Nanobody variants against a Trifolium SKP1-like protein

Target, SKP1-like protein from Trifolium: MSERFADITKTISVDDVDTISVHKMNSKMLEMVLEYCKNVKHNSGLMTDVELKDWIAQFLDVDPKTLLDLLTSACYMKVDSLMKLTWSKIDGMIKGKTPEEISEIFGAADN

Starting nanobody (VHH), numbered sequentially along the chain: QVQLVESGGGLVQAGGSLRLACIASGRTSSILIMAWFRQAPGKEREFVAAINWFGDTTYYGESVKGRFTISRDNAKNTVYLQMNRLKPEDTAVYFCAAGARFSAYFYSPPGYAFWGQGTQVTVSS

The predicted pose of the binder on its target:
Amino acid sequence: MSERFADITKTISVDDVDTISVHKMNSKMLEMVLEYCKNVKHNSGLMTDVELKDWIAQFLDVDPKTLLDLLTSACYMKVDSLMKLTWSKIDGMIKGKTPEEISEIFGAADN
Amino acid sequence: QVQLVESGGGLVQAGGSLRLACIASGRTSSILIMAWFRQAPGKEREFVAAINWFGDTTYYGESVKGRFTISRDNAKNTVYLQMNRLKPEDTAVYFCAAGARFSAYFYSPPGYAFWGQGTQVTVSS
Repeated sequence: MSERFADITKTISVDDVDTISVHKMNSKMLEMVLEYCKNVKHNSGLMTDVELKDWIAQFLDVDPKTLLDLLTSACYMKVDSLMKLTWSKIDGMIKGKTPEEISEIFGAADN
Repeated sequence: QVQLVESGGGLVQAGGSLRLACIASGRTSSILIMAWFRQAPGKEREFVAAINWFGDTTYYGESVKGRFTISRDNAKNTVYLQMNRLKPEDTAVYFCAAGARFSAYFYSPPGYAFWGQGTQVTVSS
């Protein structure tokens, strides 16, 4: 699905350029990035460091494909702390694995 | 868009070393991952190595693991491939690639949107 994103955006002309990067990562991915920012920036004073760390861990406890989309969205929106956290989790899932094992983890077989 | 220019290729004797560089220009702030691929005549592009933008996390193809090292210098928008203990089998055109999206296919060409023109590496016996 995600690898066909470029084909879809090519057939959807100028009016979709503003939404091209959010096609599959549409308003739901935007909401996730904003939820992260809200809880880290605005609510951190309401949580201890341990509570915030636990919240982040649960926030990132999503299926592997969603994690890839979140990383891409965080990069697009320039949310560096979320990019680093998301990348670190992905790296932990794939480090030391073969390409075949990585494909199994992220469901790449359906392409 | 992103433009990638490779340099550092050439002729080297087996057992020798070369260092390739890939300079990125254009909208480089969108780059999430950079990689090296190689293509010998009549073969498909083979994954060599990749490096993420932030964590210095590196990935290597099995045929080069332990001999090649990928590194980066973000101040120069440059990724390097240090190739040691070169073998005639390493002879290929080496391509730099970049992606604005992490893909489970980071070890294969479809995972990358931007490509350089390639630099020839020839390893003689």

All structures and effects on binding described here were predicted computationally, not measured.

Variant 1. p.Ser30Glu/p.Pro110Gly changed CDR1 and CDR3 of the starting nanobody, which had no reliable pose from which to read contacts. The pair was expected to improve binding and became the reference. Glu30 grazed target Cys75, and Gly110 made no stable contact. These contacts explained little, and neither mutation could be credited alone.

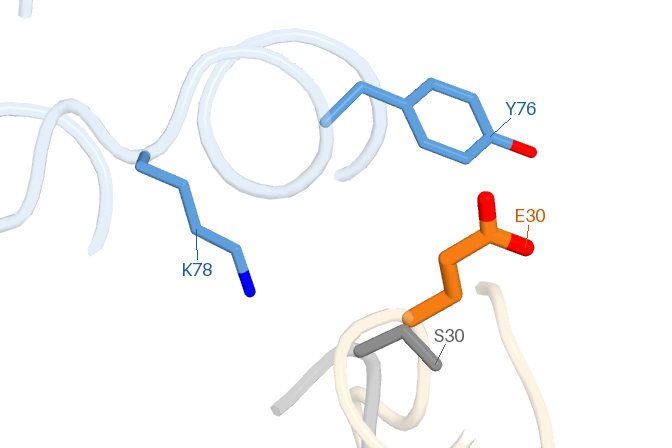
p.Ser30Glu near target Tyr76 and Lys78, with the old side chain gray, the new one orange and target residues blue. These views use one predicted model apiece and draw its polar contacts as dashes; the text goes by what most predictions agree on, which may be fewer bonds.

Variant 2. p.Leu32Phe enlarged a CDR1 residue that packed against target Leu71, Cys75 and Trp87. The variant was predicted to bind less strongly than the reference and was dropped. It could not be placed with confidence, possibly because the rigid ring fitted this hydrophobic patch less well than leucine.

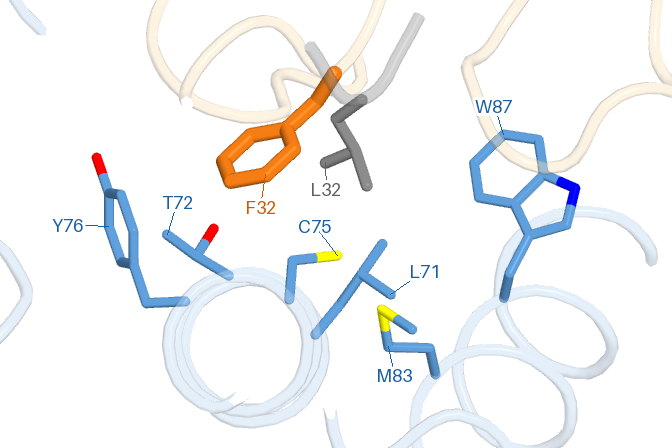
p.Leu32Phe with target Leu71, Thr72, Cys75, Tyr76, Met83 and Trp87.

Variant 3. p.Glu30Asp/p.Thr57Ser shortened Glu30, which grazed target Cys75, and removed a methyl from Thr57 in CDR2, which rested against target Asp91. The computed outcome was a gain in binding, and both mutations were kept. Asp30 brushed target Arg4, Cys75 and Tyr76, and Ser57 hydrogen-bonded to Asp91, while binder Tyr105 lost its packing against target Asp110. The new hydrogen bond may have helped, but its effect was not isolated.

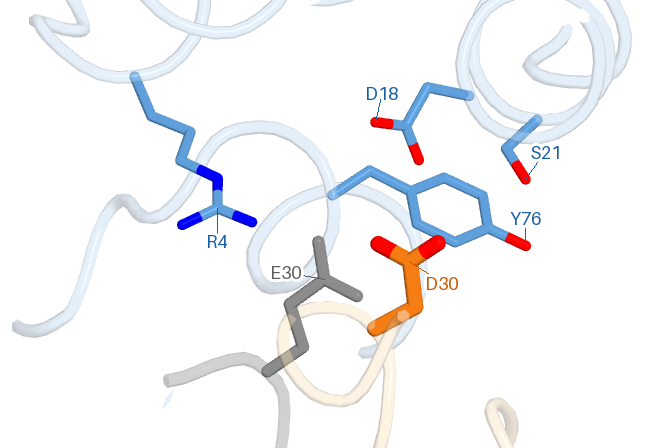
p.Glu30Asp with target Arg4, Asp18, Ser21 and Tyr76.

Variant 4. p.Ile31Ser/p.Arg101Tyr/p.Phe102Pro changed one CDR1 residue and two in CDR3. Ile31 had no stable contact, Arg101 formed salt bridges with target Asp69 and Asp110 and lay against Thr72, and Phe102 packed against target Leu68, Leu71, Trp87, Ile90 and Ile94. The prediction placed the variant far below the reference, and it was dropped. No reliable pose emerged. Proline probably filled the hydrophobic site poorly and constrained the loop, although the other mutations may have contributed.

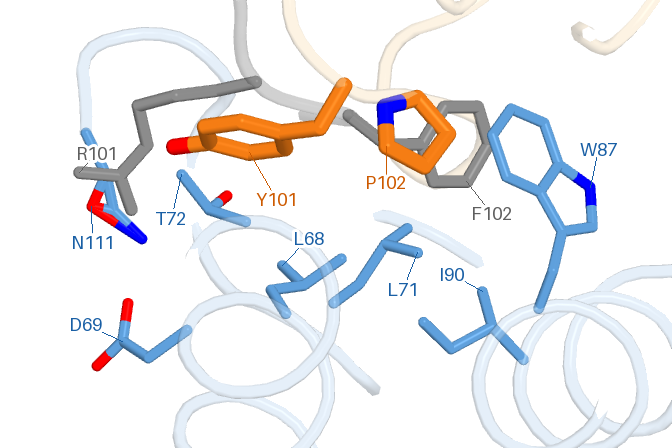
p.Phe102Pro and p.Arg101Tyr with target Leu68, Asp69, Leu71, Thr72, Trp87, Ile90 and Asn111.

Variant 5. p.Phe54Ser/p.Arg101Tyr replaced Phe54 in CDR2, which packed against target Asp80, Met83 and Lys84, along with the salt-bridging Arg101. The pair was predicted to be highly detrimental to binding and was not kept. The pose was again uncertain. Serine could hardly cover the methionine and the aliphatic part of the lysine as a ring did, which was a plausible but unisolated cause.

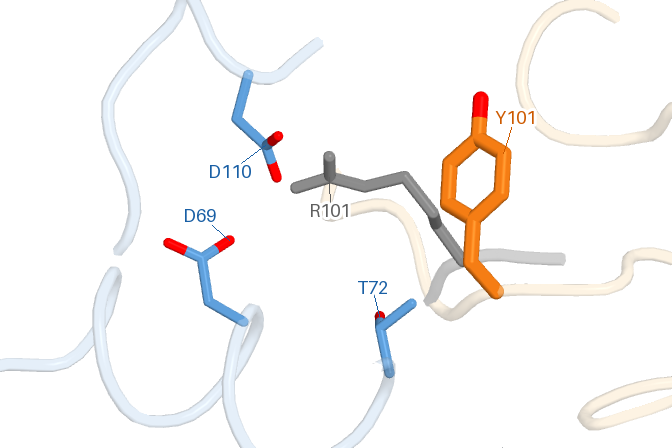
p.Arg101Tyr with target Asp69, Thr72 and Asp110.

Variant 6. p.Ile31Ser alone changed a CDR1 residue with no stable target contact. It was expected to weaken binding, so the reference stood. Ser31 made no stable contact either, but binder Ser29 lost a backbone hydrogen bond to target Lys78, and binder Arg101 lost its salt bridge to target Asp69. The effect seemed indirect, perhaps a shift in how the loops sat.

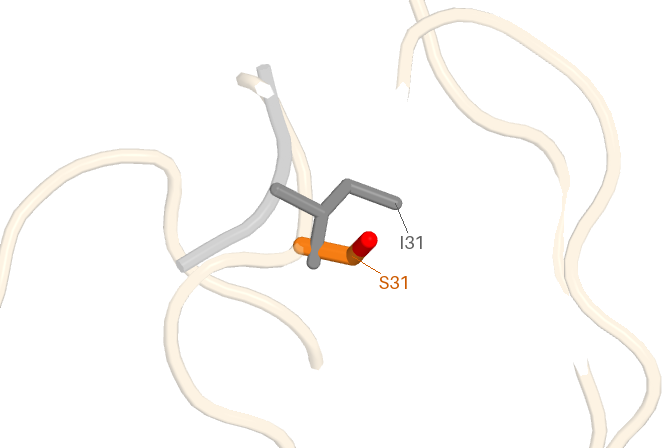
p.Ile31Ser, with no target residue close enough to be drawn.

Variant 7. p.Ser57Ile removed the CDR2 hydroxyl that hydrogen-bonded to target Asp91. In the model, the variant bound more strongly than the reference and replaced it. Ile57 packed against both Trp87 and Asp91 of the target. A nonpolar side chain long enough to reach the tryptophan was apparently worth more than the hydrogen bond.

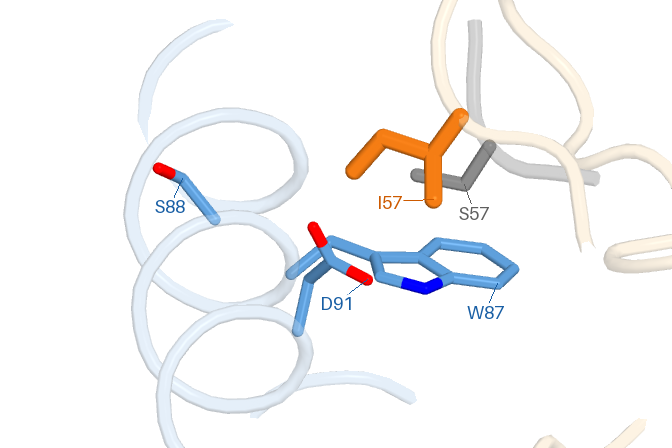
p.Ser57Ile with target Trp87, Ser88 and Asp91.

Variant 8. p.Arg27Phe/p.Asp30Ser removed two CDR1 charges. Arg27 had no stable contact, and Asp30 by then only grazed target Lys78. The predicted outcome was a loss of binding, and neither mutation was kept. Phe27 packed against target Asp16 and Val17, and Ser30 brushed Val17 and Cys75. The added packing may not have offset the loss of an acid near the lysine, but the contacts gave no clear answer.

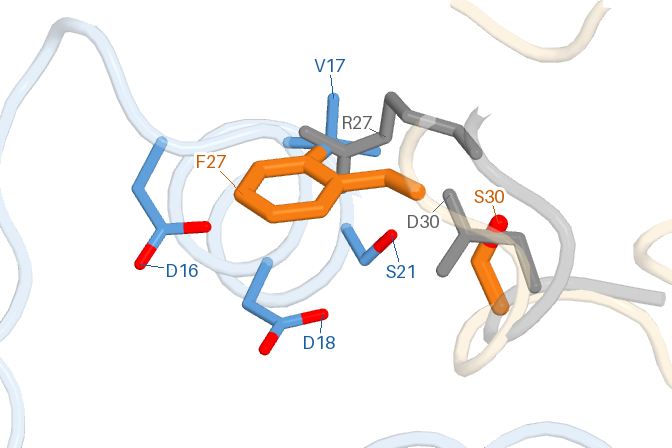
p.Asp30Ser and p.Arg27Phe with target Asp16, Val17, Asp18 and Ser21.

Variant 9. p.Tyr105Leu replaced a CDR3 ring that lay against target Ala108. The prediction put the variant about level with the reference, which was retained. Leu105 packed against the same alanine, suggesting that this contact needed neither the ring nor its hydroxyl.

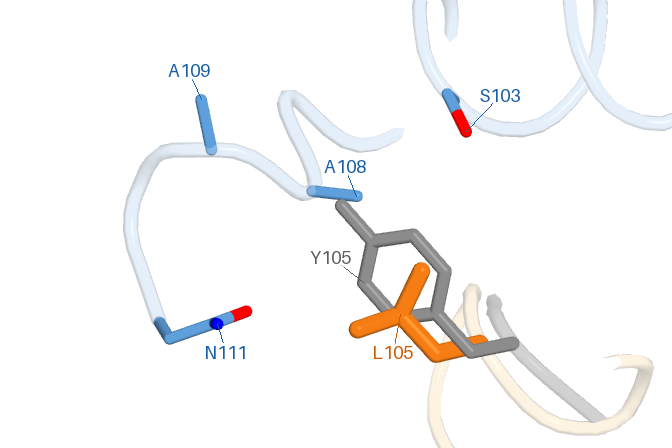
p.Tyr105Leu with target Ser103, Ala108, Ala109 and Asn111.

Variant 10. p.Ile31Ser/p.Arg101Tyr/p.Phe102Leu changed Ile31, still without a stable contact; Arg101, which paired with target Asp69 and lay against Thr72; and Phe102, which packed against target Leu68, Leu71, Trp87, Ile90 and Ile94. The set was predicted to benefit binding and became the reference. Ser31 made no stable contact, Tyr101 packed against target Thr72, Cys75 and Tyr76, and Leu102 retained Leu68, Leu71 and Trp87. Binder Tyr107 gained target Ile102, while binder Leu32 lost target Leu71 and Trp87, and binder Tyr59 lost a hydrogen bond to target Asp91. Broader packing by Tyr101 may have compensated for the salt bridge. Ser31 and Tyr101 had both appeared in poorer variants, so their value probably depended on context. The contrast with variant 4 pointed to leucine suiting position 102 better than proline, although position 57 also differed.

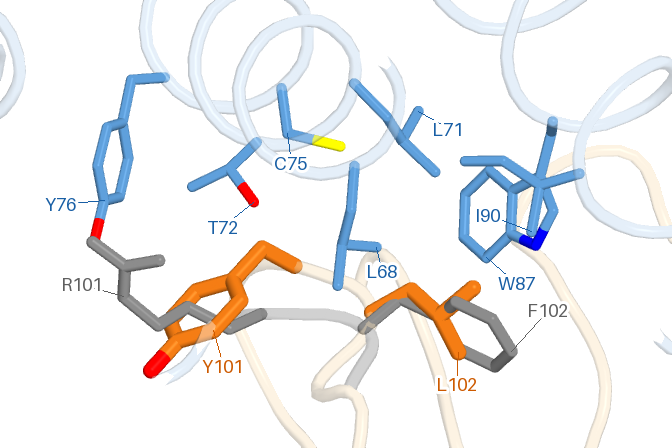
p.Phe102Leu and p.Arg101Tyr with target Leu68, Leu71, Thr72, Cys75, Tyr76, Trp87 and Ile90.

Variant 11. p.Ile57Thr put a smaller, polar residue where isoleucine packed against target Trp87 and Asp91. It was expected to weaken binding greatly and was dropped. The variant had no dependable pose. Threonine had been tolerated in earlier references, so the rearranged interface may have come to rely on isoleucine's reach toward Trp87.

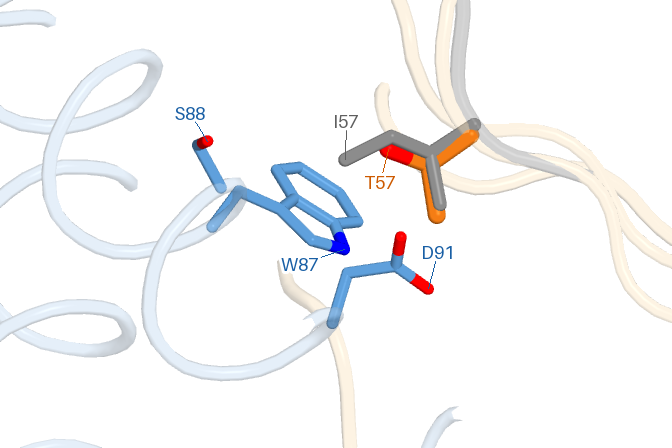
p.Ile57Thr, superimposed on the reference pose, with target Trp87, Ser88 and Asp91.

Variant 12. p.Ile57Asn/p.Tyr101Glu/p.Tyr107Leu changed three packing residues. On the target, Ile57 touched Trp87 and Asp91, Tyr101 touched Thr72, Cys75 and Tyr76, and Tyr107 in CDR3 touched Pro99 and Ile102. The variant was predicted to bind far less strongly than the reference and was discarded. It could not be placed reliably. Lost nonpolar surface and a new acid near target Asp69 were both plausible causes, but could not be separated.

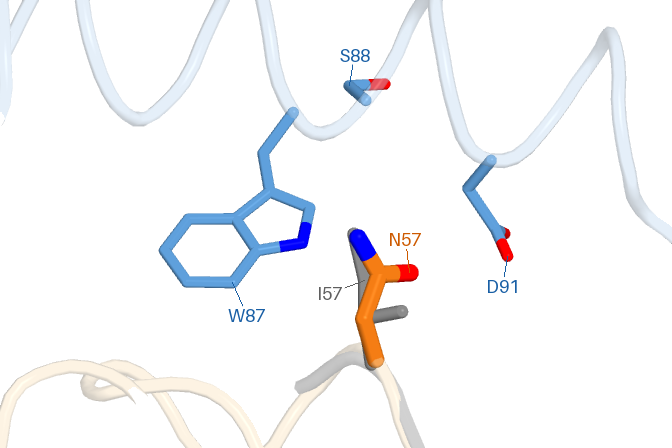
p.Ile57Asn, superimposed on the reference pose, with target Trp87, Ser88 and Asp91.

Variant 13. p.Leu102Ser/p.Tyr107Asp put polar residues in place of Leu102, which packed against target Leu68, Leu71 and Trp87, and Tyr107, which lay against target Pro99 and Ile102. The computed outcome was a large loss of binding, and the reference stood. The nanobody adopted a different pose, in which Ser102 hydrogen-bonded to the backbone of target Lys97 and touched Pro99, while Asp107 had no stable contact. CDR3 had probably lost the hydrophobic anchors that held it in place.

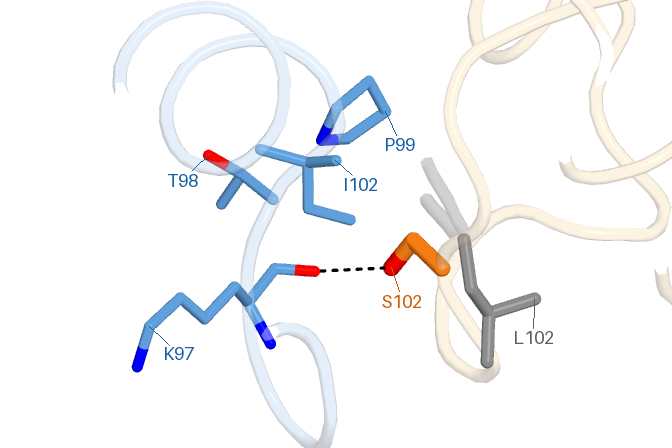
p.Leu102Ser with target Lys97, Thr98, Pro99 and Ile102, the reference being superimposed on the variant's pose.

Variant 14. p.Ser29Val changed a CDR1 residue that only grazed target Lys78. The prediction placed it far below the reference, and it was not kept. No reliable pose remained. So slight a contact did not explain the loss, though a branched, nonpolar residue may have disturbed the loop.

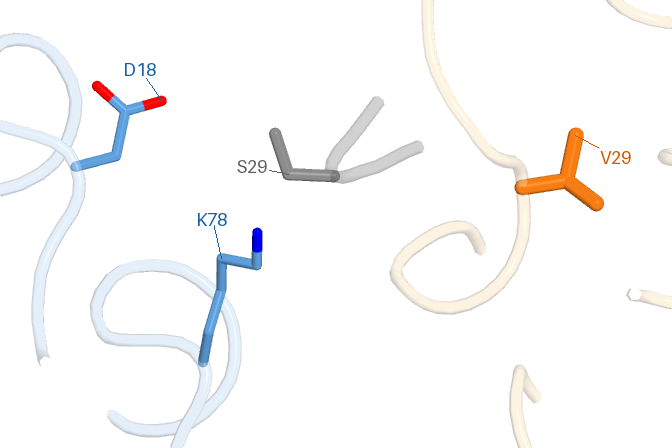
p.Ser29Val, superimposed on the reference pose, with target Asp18 and Lys78.

Variant 15. p.Ile57Val took one carbon from the side chain lying against target Trp87 and Asp91. It was predicted to be highly detrimental to binding and was dropped. The pose became uncertain. Since valine and threonine both fared badly in this reference, length appeared to matter as well as hydrophobicity.

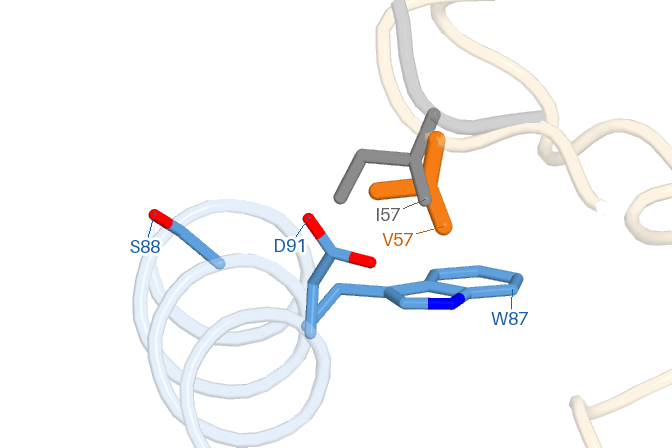
p.Ile57Val, superimposed on the reference pose, with target Trp87, Ser88 and Asp91.

Variant 16. p.Ile33Leu/p.Ile57Ser/p.Tyr107Arg changed a residue in each CDR. On the target, Ile33 packed against Trp87, Ile57 against Trp87 and Asp91, and Tyr107 against Pro99 and Ile102. The set was expected to weaken binding greatly and was discarded. No confident placement was found. The result fitted the sensitivity of position 57, although the other two mutations could also have disrupted packing.

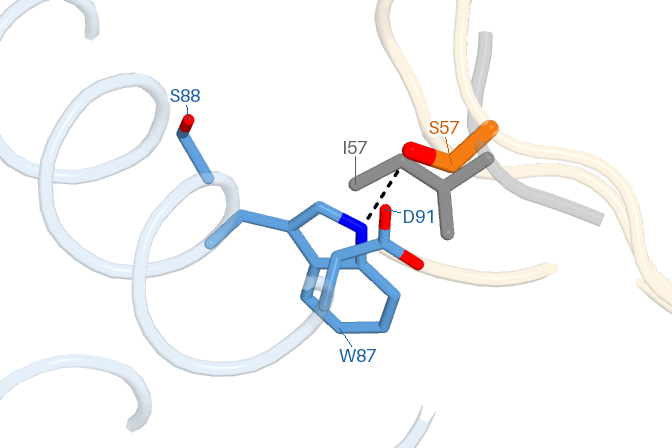
p.Ile57Ser with target Trp87, Ser88 and Asp91.

The best design overall was variant 10, which carried p.Ser30Asp/p.Ile31Ser/p.Thr57Ile/p.Arg101Tyr/p.Phe102Leu/p.Pro110Gly relative to the start. It was predicted to bind far better than the starting nanobody, with moderate confidence in the interface.

Final sequence: QVQLVESGGGLVQAGGSLRLACIASGRTSDSLIMAWFRQAPGKEREFVAAINWFGDITYYGESVKGRFTISRDNAKNTVYLQMNRLKPEDTAVYFCAAGAYLSAYFYSPGGYAFWGQGTQVTVSS

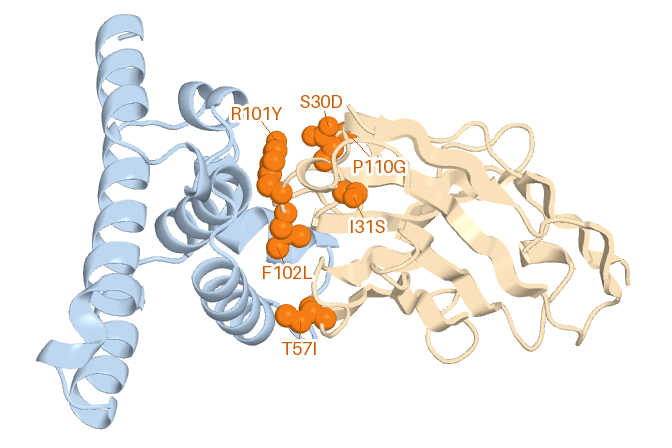
The final complex, with the target pale blue, the nanobody pale orange and the side chains that differ from the start as orange spheres.

The predictions favored a binder that covered the target's largely hydrophobic helical surface around Trp87. Binder Ile33, Asn52, Ile57 and Leu102 packed against that tryptophan, and Tyr59 hydrogen-bonded to it. Position 57 did best with isoleucine, and position 102 accepted a large hydrophobic residue, leucine or phenylalanine, against target Leu68 and Leu71.

Around this center, the favored design placed aromatic rings on nonpolar surface: binder Phe54 on target Asp80, Met83 and Lys84, Tyr101 on target Thr72, Cys75 and Tyr76, Phe106 on target Ile94 and Ile102, and Tyr107 on target Pro99 and Ile102. Binder Ser103 added a hydrogen bond to target Asp110, while position 105 tolerated tyrosine or leucine. The salt bridges from position 101 were dispensable in the final combination.

The predictions argued against shortening Ile57, or putting phenylalanine at binder position 32 or valine at 29. They also disfavored serine at 54, proline or serine at 102, glutamate at 101 and replacements for Tyr107, although these were seen only alongside other mutations.